This site asks an antibody to cover exposed aromatic and aliphatic side chains while also accommodating the lysines and arginines beside them and the backbone polar groups of a β-sheet. The target is the UPF0250 protein MARPU_16705 from Pseudomonadota. Every structure and outcome here is computed, and none rests on a binding measurement.

Target sequence: MSDSEETLLEFPCRFPIKAMGRASDDFQTLVVDIVERHAPGVEATAISTRPSNGGKWLAVTVTIEAHSKAQLDAIYAELTAHERVVWAL

Starting antibody Fv: VH: EVQLQQSGPELVKPGASVKISCKASGYTFTDYPMNWVKQSHGKNLEWIGLIRPDVGYTRYNQKFKGKATLTVDKSSRTAYMELLSLTSEDSAVYYCARMDGDDAPFGVWGAGTTVTVSS VL: DIQMTQTTSSLSASLGDRVTISCRASQDIDEALHWYQQKPDGTVNLLIFYADSLHSGVPSRFSGSGSGTDYSLTISNLEQEDIATYFCQQTYNNSWTFGGGTKLEIK

Numbering runs sequentially along each chain. Antibody residues are marked heavy or light, and unmarked residues belong to the target. The parent sequence is the best design so far.

## Design 1

Heavy D103T replaces a CDR-H3 hydrogen bond partner of S52, while light N93T replaces a CDR-L3 residue bonded to the T80 and V86 backbone. The pair is expected to hurt. Heavy T103 rests against M20 and S52, and light T93 only grazes V86, so modest packing may be poor compensation for the lost bonds.

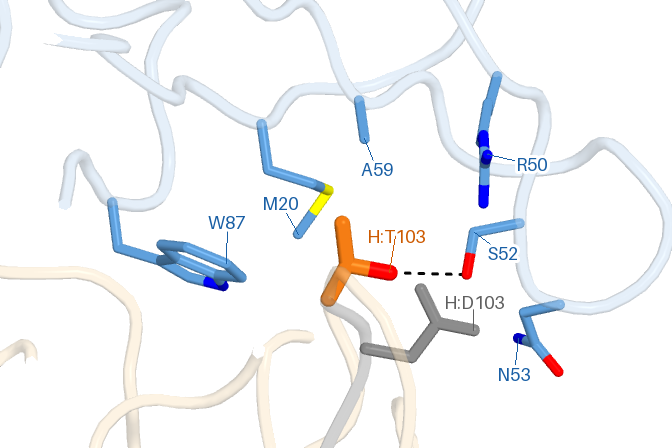
Heavy D103T near M20, S52 and N53, with the old side chain gray, the new one orange and target residues blue. Throughout, dashed lines are the polar contacts of just the one model drawn; the text counts only contacts that most of the models share.

## Design 2

Heavy D102 forms salt bridges with K18 and R50, as light E31 does with R22 and K56. With heavy D102L and light E31Y, the design comes out behind in the prediction. The leucine contacts K18, R50, A59 and W87, and the tyrosine R22 and W57. Bulky, uncharged groups may sit poorly against these basic patches.

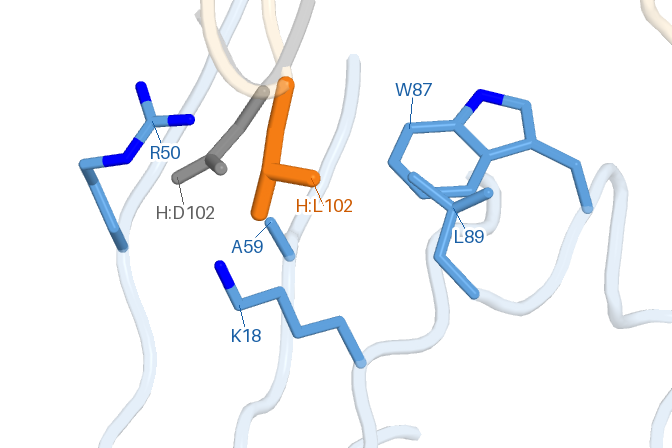
Heavy D102L beside K18, R50, A59 and W87.

## Design 3

Heavy Y57F removes the hydroxyl from a CDR-H2 ring that touches L9, F15, L72 and Y76 and bonds to D73. Light N93S shortens the residue bonded to the T80 and V86 backbone. The modelled interface improves, and this becomes the parent sequence. Heavy F57 lies against F15, Y76 and L89, while light S93 makes little contact. A plain ring may suit this hydrophobic patch, though the substitutions' contributions cannot be separated.

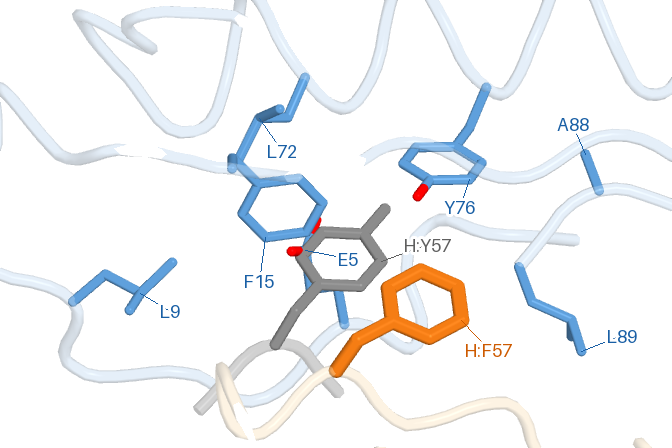
Heavy Y57F among F15, Y76 and L89.

## Design 4

Heavy D103T again replaces the aspartate bonded to S52, now with light Y92F, at a ring touching W57 and V86. This design is predicted to bind more weakly. The threonine touches S52 without bonding, and the phenylalanine keeps only V86. Heavy D103T is common to both setbacks in which it appears, which casts suspicion on the lost polar contact.

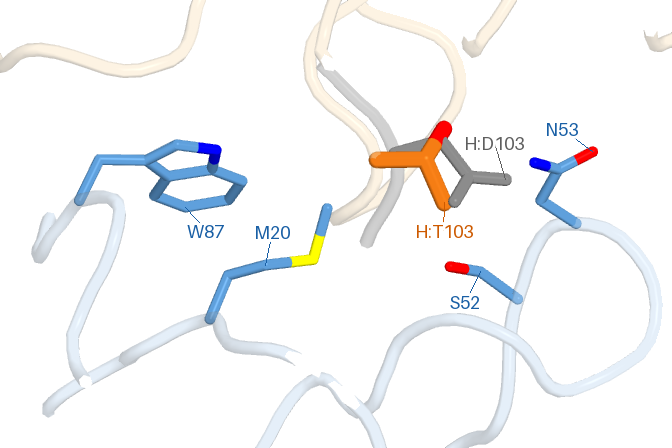
Heavy D103T near S52 and N53.

## Design 5

Heavy V55W and heavy T58Y enlarge CDR-H2, where the valine touches F15 and the threonine skims S4. The modelled interface deteriorates sharply. The tryptophan spreads across L9, R14, F15 and P16, and the tyrosine reaches E5, E6 and T7, with backbone hydrogen bonds. Heavy M99 loses W87, but the contacts do not readily explain so large a decline.

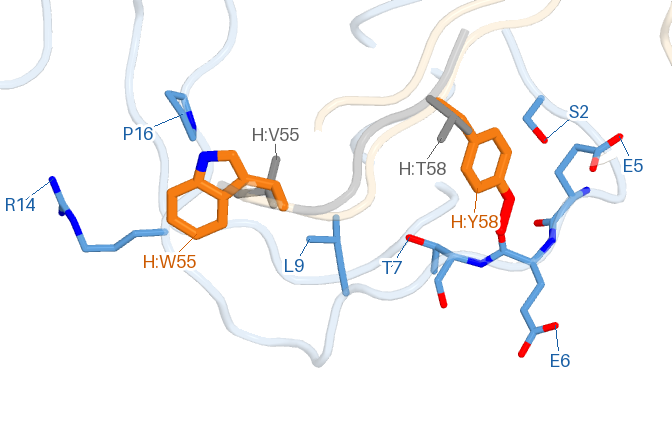
Heavy V55W and T58Y near E5, E6, T7, L9, R14 and P16.

## Design 6

Heavy D102S replaces the aspartate paired with K18 and R50, and light Y50Q replaces a CDR-L2 ring lying against N53 and W57. Together they are expected to help, and both enter the parent sequence. The serine touches S52, while the glutamine both contacts W57 and hydrogen bonds to it. Smaller polar residues may fit this region well enough to make those salt bridges dispensable.

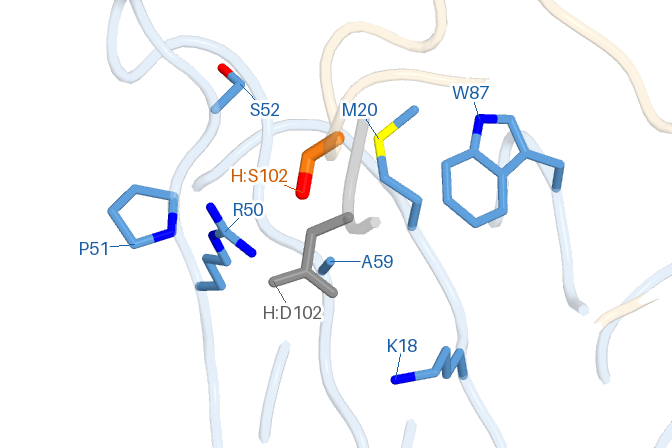
Heavy D102S near K18, R50 and S52.

## Design 7

Light S53N alters a residue with no persistent target contact, and light Y92F trims the ring against W57 and V86. The prediction is essentially unchanged, so the parent sequence stays. The asparagine finds no partner and the phenylalanine keeps both neighbors. The hydroxyl seems unnecessary, which further implicates heavy D103T in design 4.

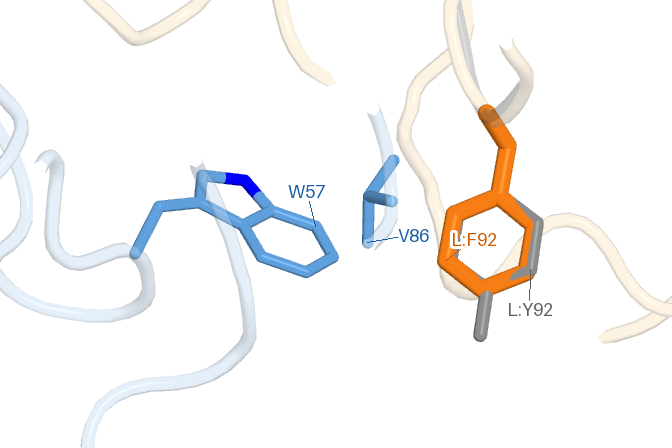
Light Y92F against W57 and V86.

## Design 8

Light Q50Y restores tyrosine in place of the glutamine bonded to W57, and light H55Q changes a residue without steady target contact. The design comes out far behind in the prediction. The tyrosine meets M20 and W57 and bonds to W87, but the antibody shifts and heavy D103 loses S52 and N53. Since light Q55 still has no partner, the returning ring is the likelier cause.

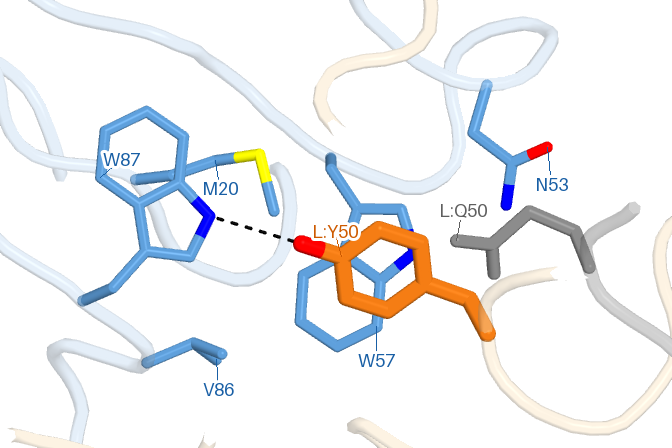
Light Q50Y among M20, W57 and W87.

## Design 9

In CDR-L1, light E31D shortens the acid paired with K56, and light A32L enlarges a residue just brushing W57. Predicted binding holds level. The salt bridge survives and the leucine settles against W57, but light Q50 loses its hydrogen bond there, perhaps canceling any gain.

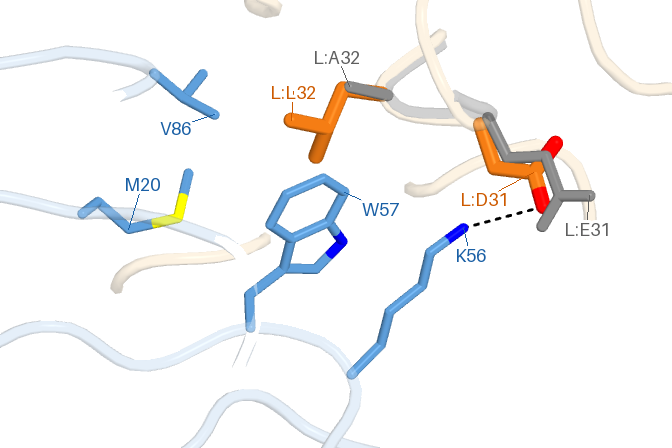
Light E31D and A32L near K56 and W57.

## Design 10

Heavy T58 in the current parent sequence hydrogen bonds to S2, D3 and S4, while light A32 skims W57. Combining heavy T58I with light A32L leaves the modelled interface about as good as before. The leucine reaches W57 and the isoleucine only brushes the target's N-terminus, suggesting that bonds to this tail are expendable.

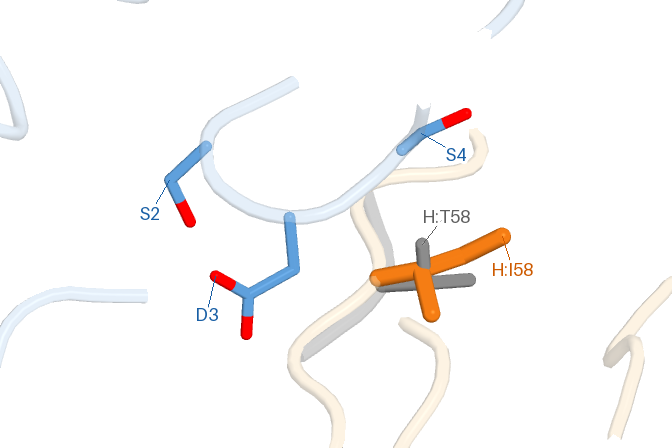
Heavy T58I beside S2, D3 and S4.

## Design 11

Heavy T58V replaces the same tail-binding threonine. Light D30P removes an aspartate that pairs with R22 and K56, bonds to K56 through its backbone and touches W57. Much weaker binding is predicted. The antibody shifts, the valine has no steady contact, and the proline scarcely reaches W57. With isoleucine tolerated at heavy 58, the proline is the stronger suspect, lacking both charge and a backbone NH.

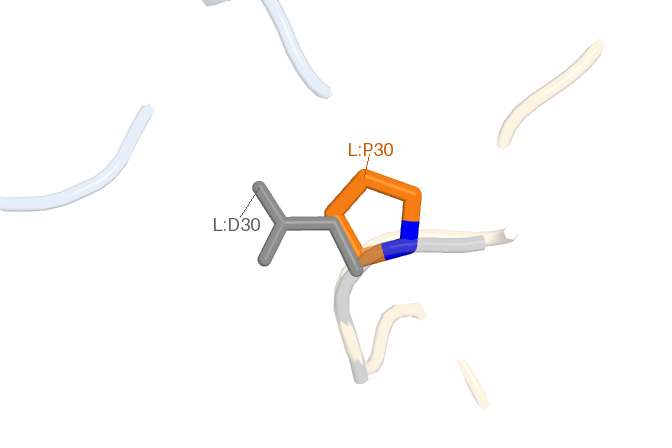
Light D30P, with the old antibody overlaid on the new pose and no target residue close enough to draw.

## Design 12

Light A32L and light Y92F come together, at an alanine near W57 and a ring touching W57 and V86. They are expected neither to help nor to hurt. Both new side chains contact W57 and the ring keeps V86, but light Q50 again loses its hydrogen bond, a plausible trade-off.

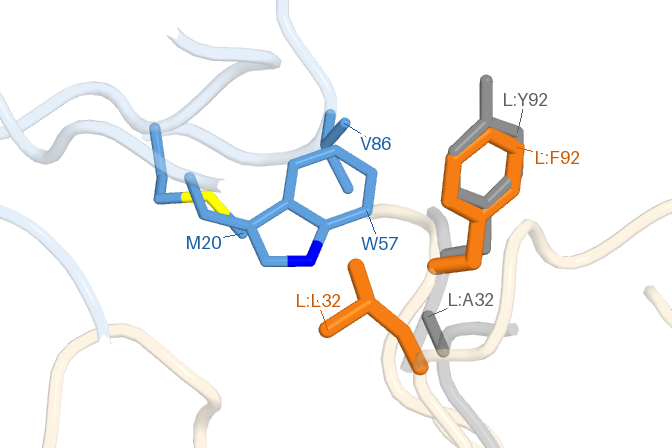
Light A32L and Y92F around W57 and V86.

## Design 13

Light A32L, at the edge of W57, is paired with light S53N, at a position lacking stable contacts. The design ties with the parent sequence in the prediction. The asparagine remains unengaged, and the leucine takes up W57 as light Q50 lets go, suggesting that they compete for it.

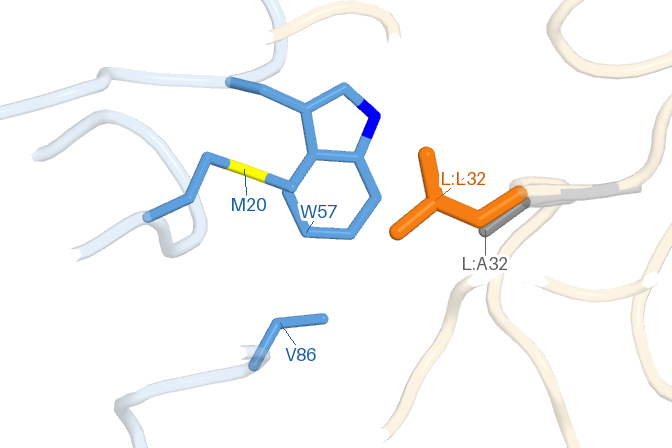
Light A32L near M20, W57 and V86.

## Design 14

Heavy S102D restores aspartate where serine touches S52, and light A32L again enlarges the alanine bordering W57. Predicted binding hardly moves. The leucine contacts W57, and the salt bridges to K18 and R50 return without evident benefit. Because light A32L looks neutral elsewhere, the gain in design 6 probably owes more to light Y50Q.

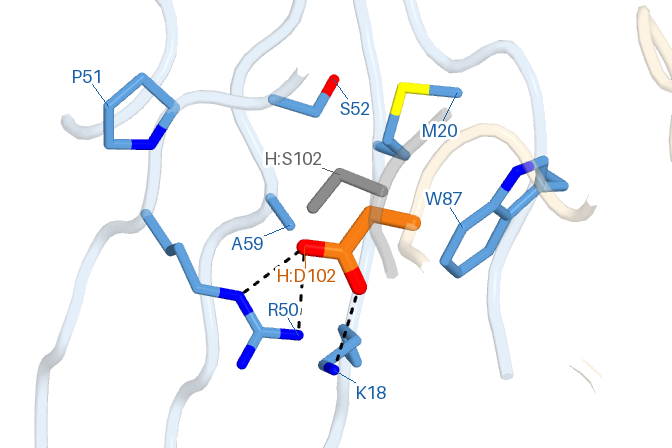
Heavy S102D facing K18, R50, A59 and W87.

## Design 15

Heavy F57I removes the ring contacting M1, S2, F15, Y76 and L89, while heavy D103R reverses the charge of a residue bonded to S52 and the N53 backbone. This is expected to hurt badly. The isoleucine keeps only M1 and F15, the arginine touches M20, and light N94 loses T80 and A88. Poorer hydrophobic coverage and lost hydrogen bonds could both contribute.

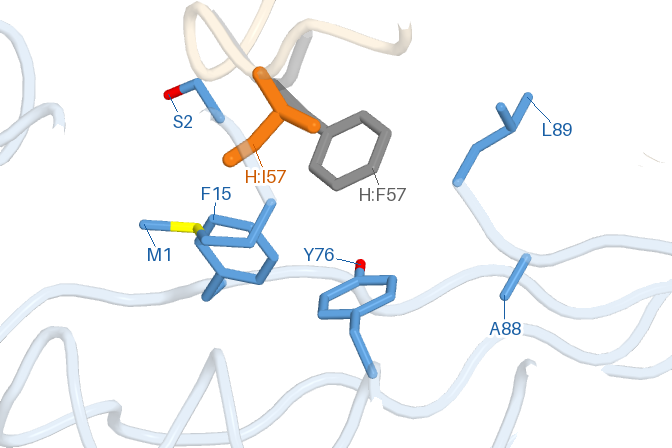
Heavy F57I near M1, F15, Y76 and L89.

## Design 16

Heavy P33M changes a CDR-H1 residue that skims L89, and heavy R59Y replaces an arginine bonded to the A88 backbone. The modelled interface deteriorates markedly. Both new side chains reach L89, and the methionine also meets K18 and W87, but heavy M99 loses L89. Crowding there, or the missing backbone bond, may be responsible.

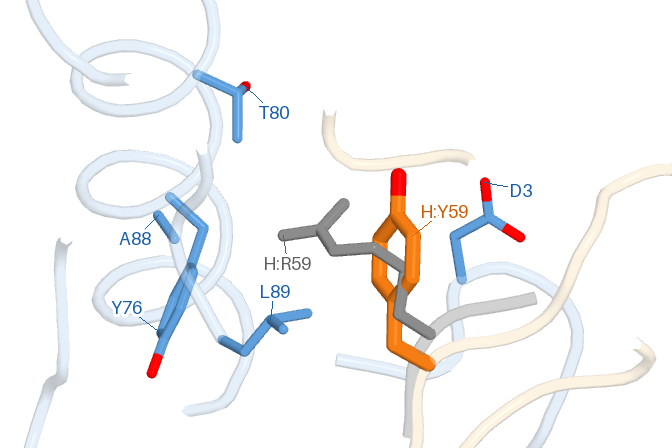
Heavy R59Y beside A88 and L89.

## Design 17

Heavy R52Q shortens an arginine that contacts P16, K18 and L89 and bonds to the P16 and L89 backbone. Heavy T58A removes the threonine bonded to the target's tail. The design is predicted to bind far more weakly. The glutamine retains only L89, the alanine makes no steady contact, and heavy F57 and M99 both lose L89. The arginine's reach probably outweighs any repulsion from nearby K18.

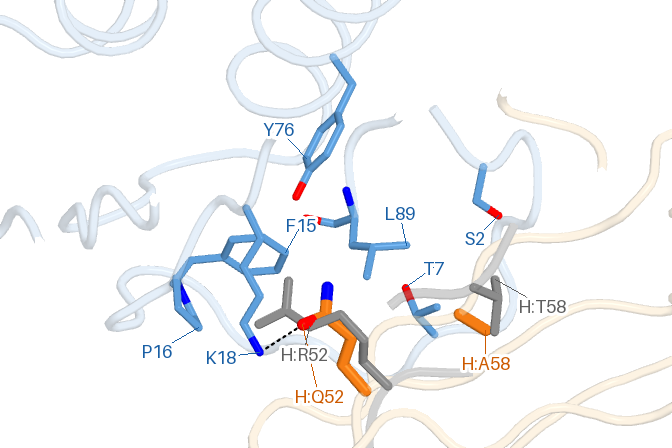
Heavy R52Q and T58A near S2, P16, K18 and L89.

## Design 18

Heavy R59S gives up the arginine bonded to A88, and light Y92T the ring against W57 and V86. In the prediction, the pair falls far behind. The serine merely grazes L89 and the threonine V86. Both seem too short to do their predecessors' work, and either loss could dominate.

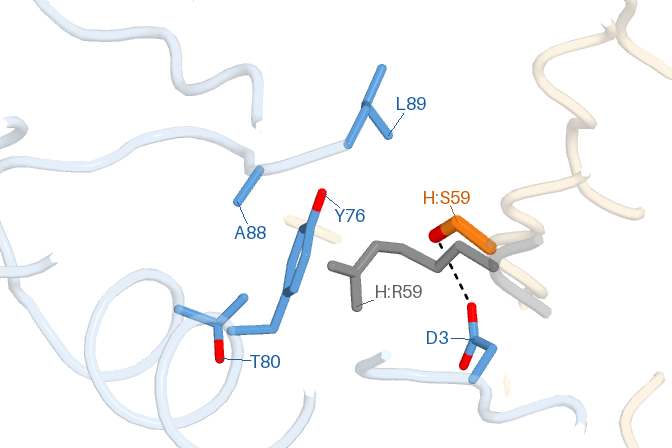
Heavy R59S near A88 and L89.

## What the target asks of a binder

Design 6 is the best overall, carrying heavy Y57F and D102S with light Y50Q and N93S. Its interface is confidently modelled, and it is predicted to bind far more tightly than the starting antibody.

Final sequence: VH: EVQLQQSGPELVKPGASVKISCKASGYTFTDYPMNWVKQSHGKNLEWIGLIRPDVGFTRYNQKFKGKATLTVDKSSRTAYMELLSLTSEDSAVYYCARMDGSDAPFGVWGAGTTVTVSS VL: DIQMTQTTSSLSASLGDRVTISCRASQDIDEALHWYQQKPDGTVNLLIFQADSLHSGVPSRFSGSGSGTDYSLTISNLEQEDIATYFCQQTYSNSWTFGGGTKLEIK

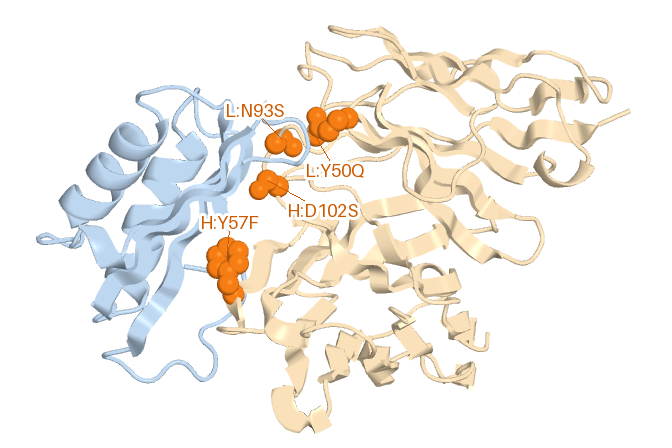
The final complex, with the target pale blue, the antibody pale orange and side chains that differ from the start as orange spheres.

The predictions favor hydrophobic cover for F15, Y76, W87 and L89, supplied by phenylalanine at heavy 57 together with heavy L50 and M99 and light W96. Around it, heavy R52 and R59 and light N94 bond to the target backbone at P16, A88 and L89. Near W57, the favored arrangement is glutamine at light 50 and an aromatic ring at light 92. Aspartate suits light 30, facing R22 and K56, and heavy 103, facing S52 and N53. Heavy 102 accepts serine or aspartate, and light 31 either acid.

Because substitutions come in pairs, individual assignments remain inferences. Still, the predictions argue against replacing the heavy arginines, adding bulk at heavy 33 or 55, or putting proline at light 30 or tyrosine at light 50. Extra contact alone, as with leucine at light 32, brings no predicted gain.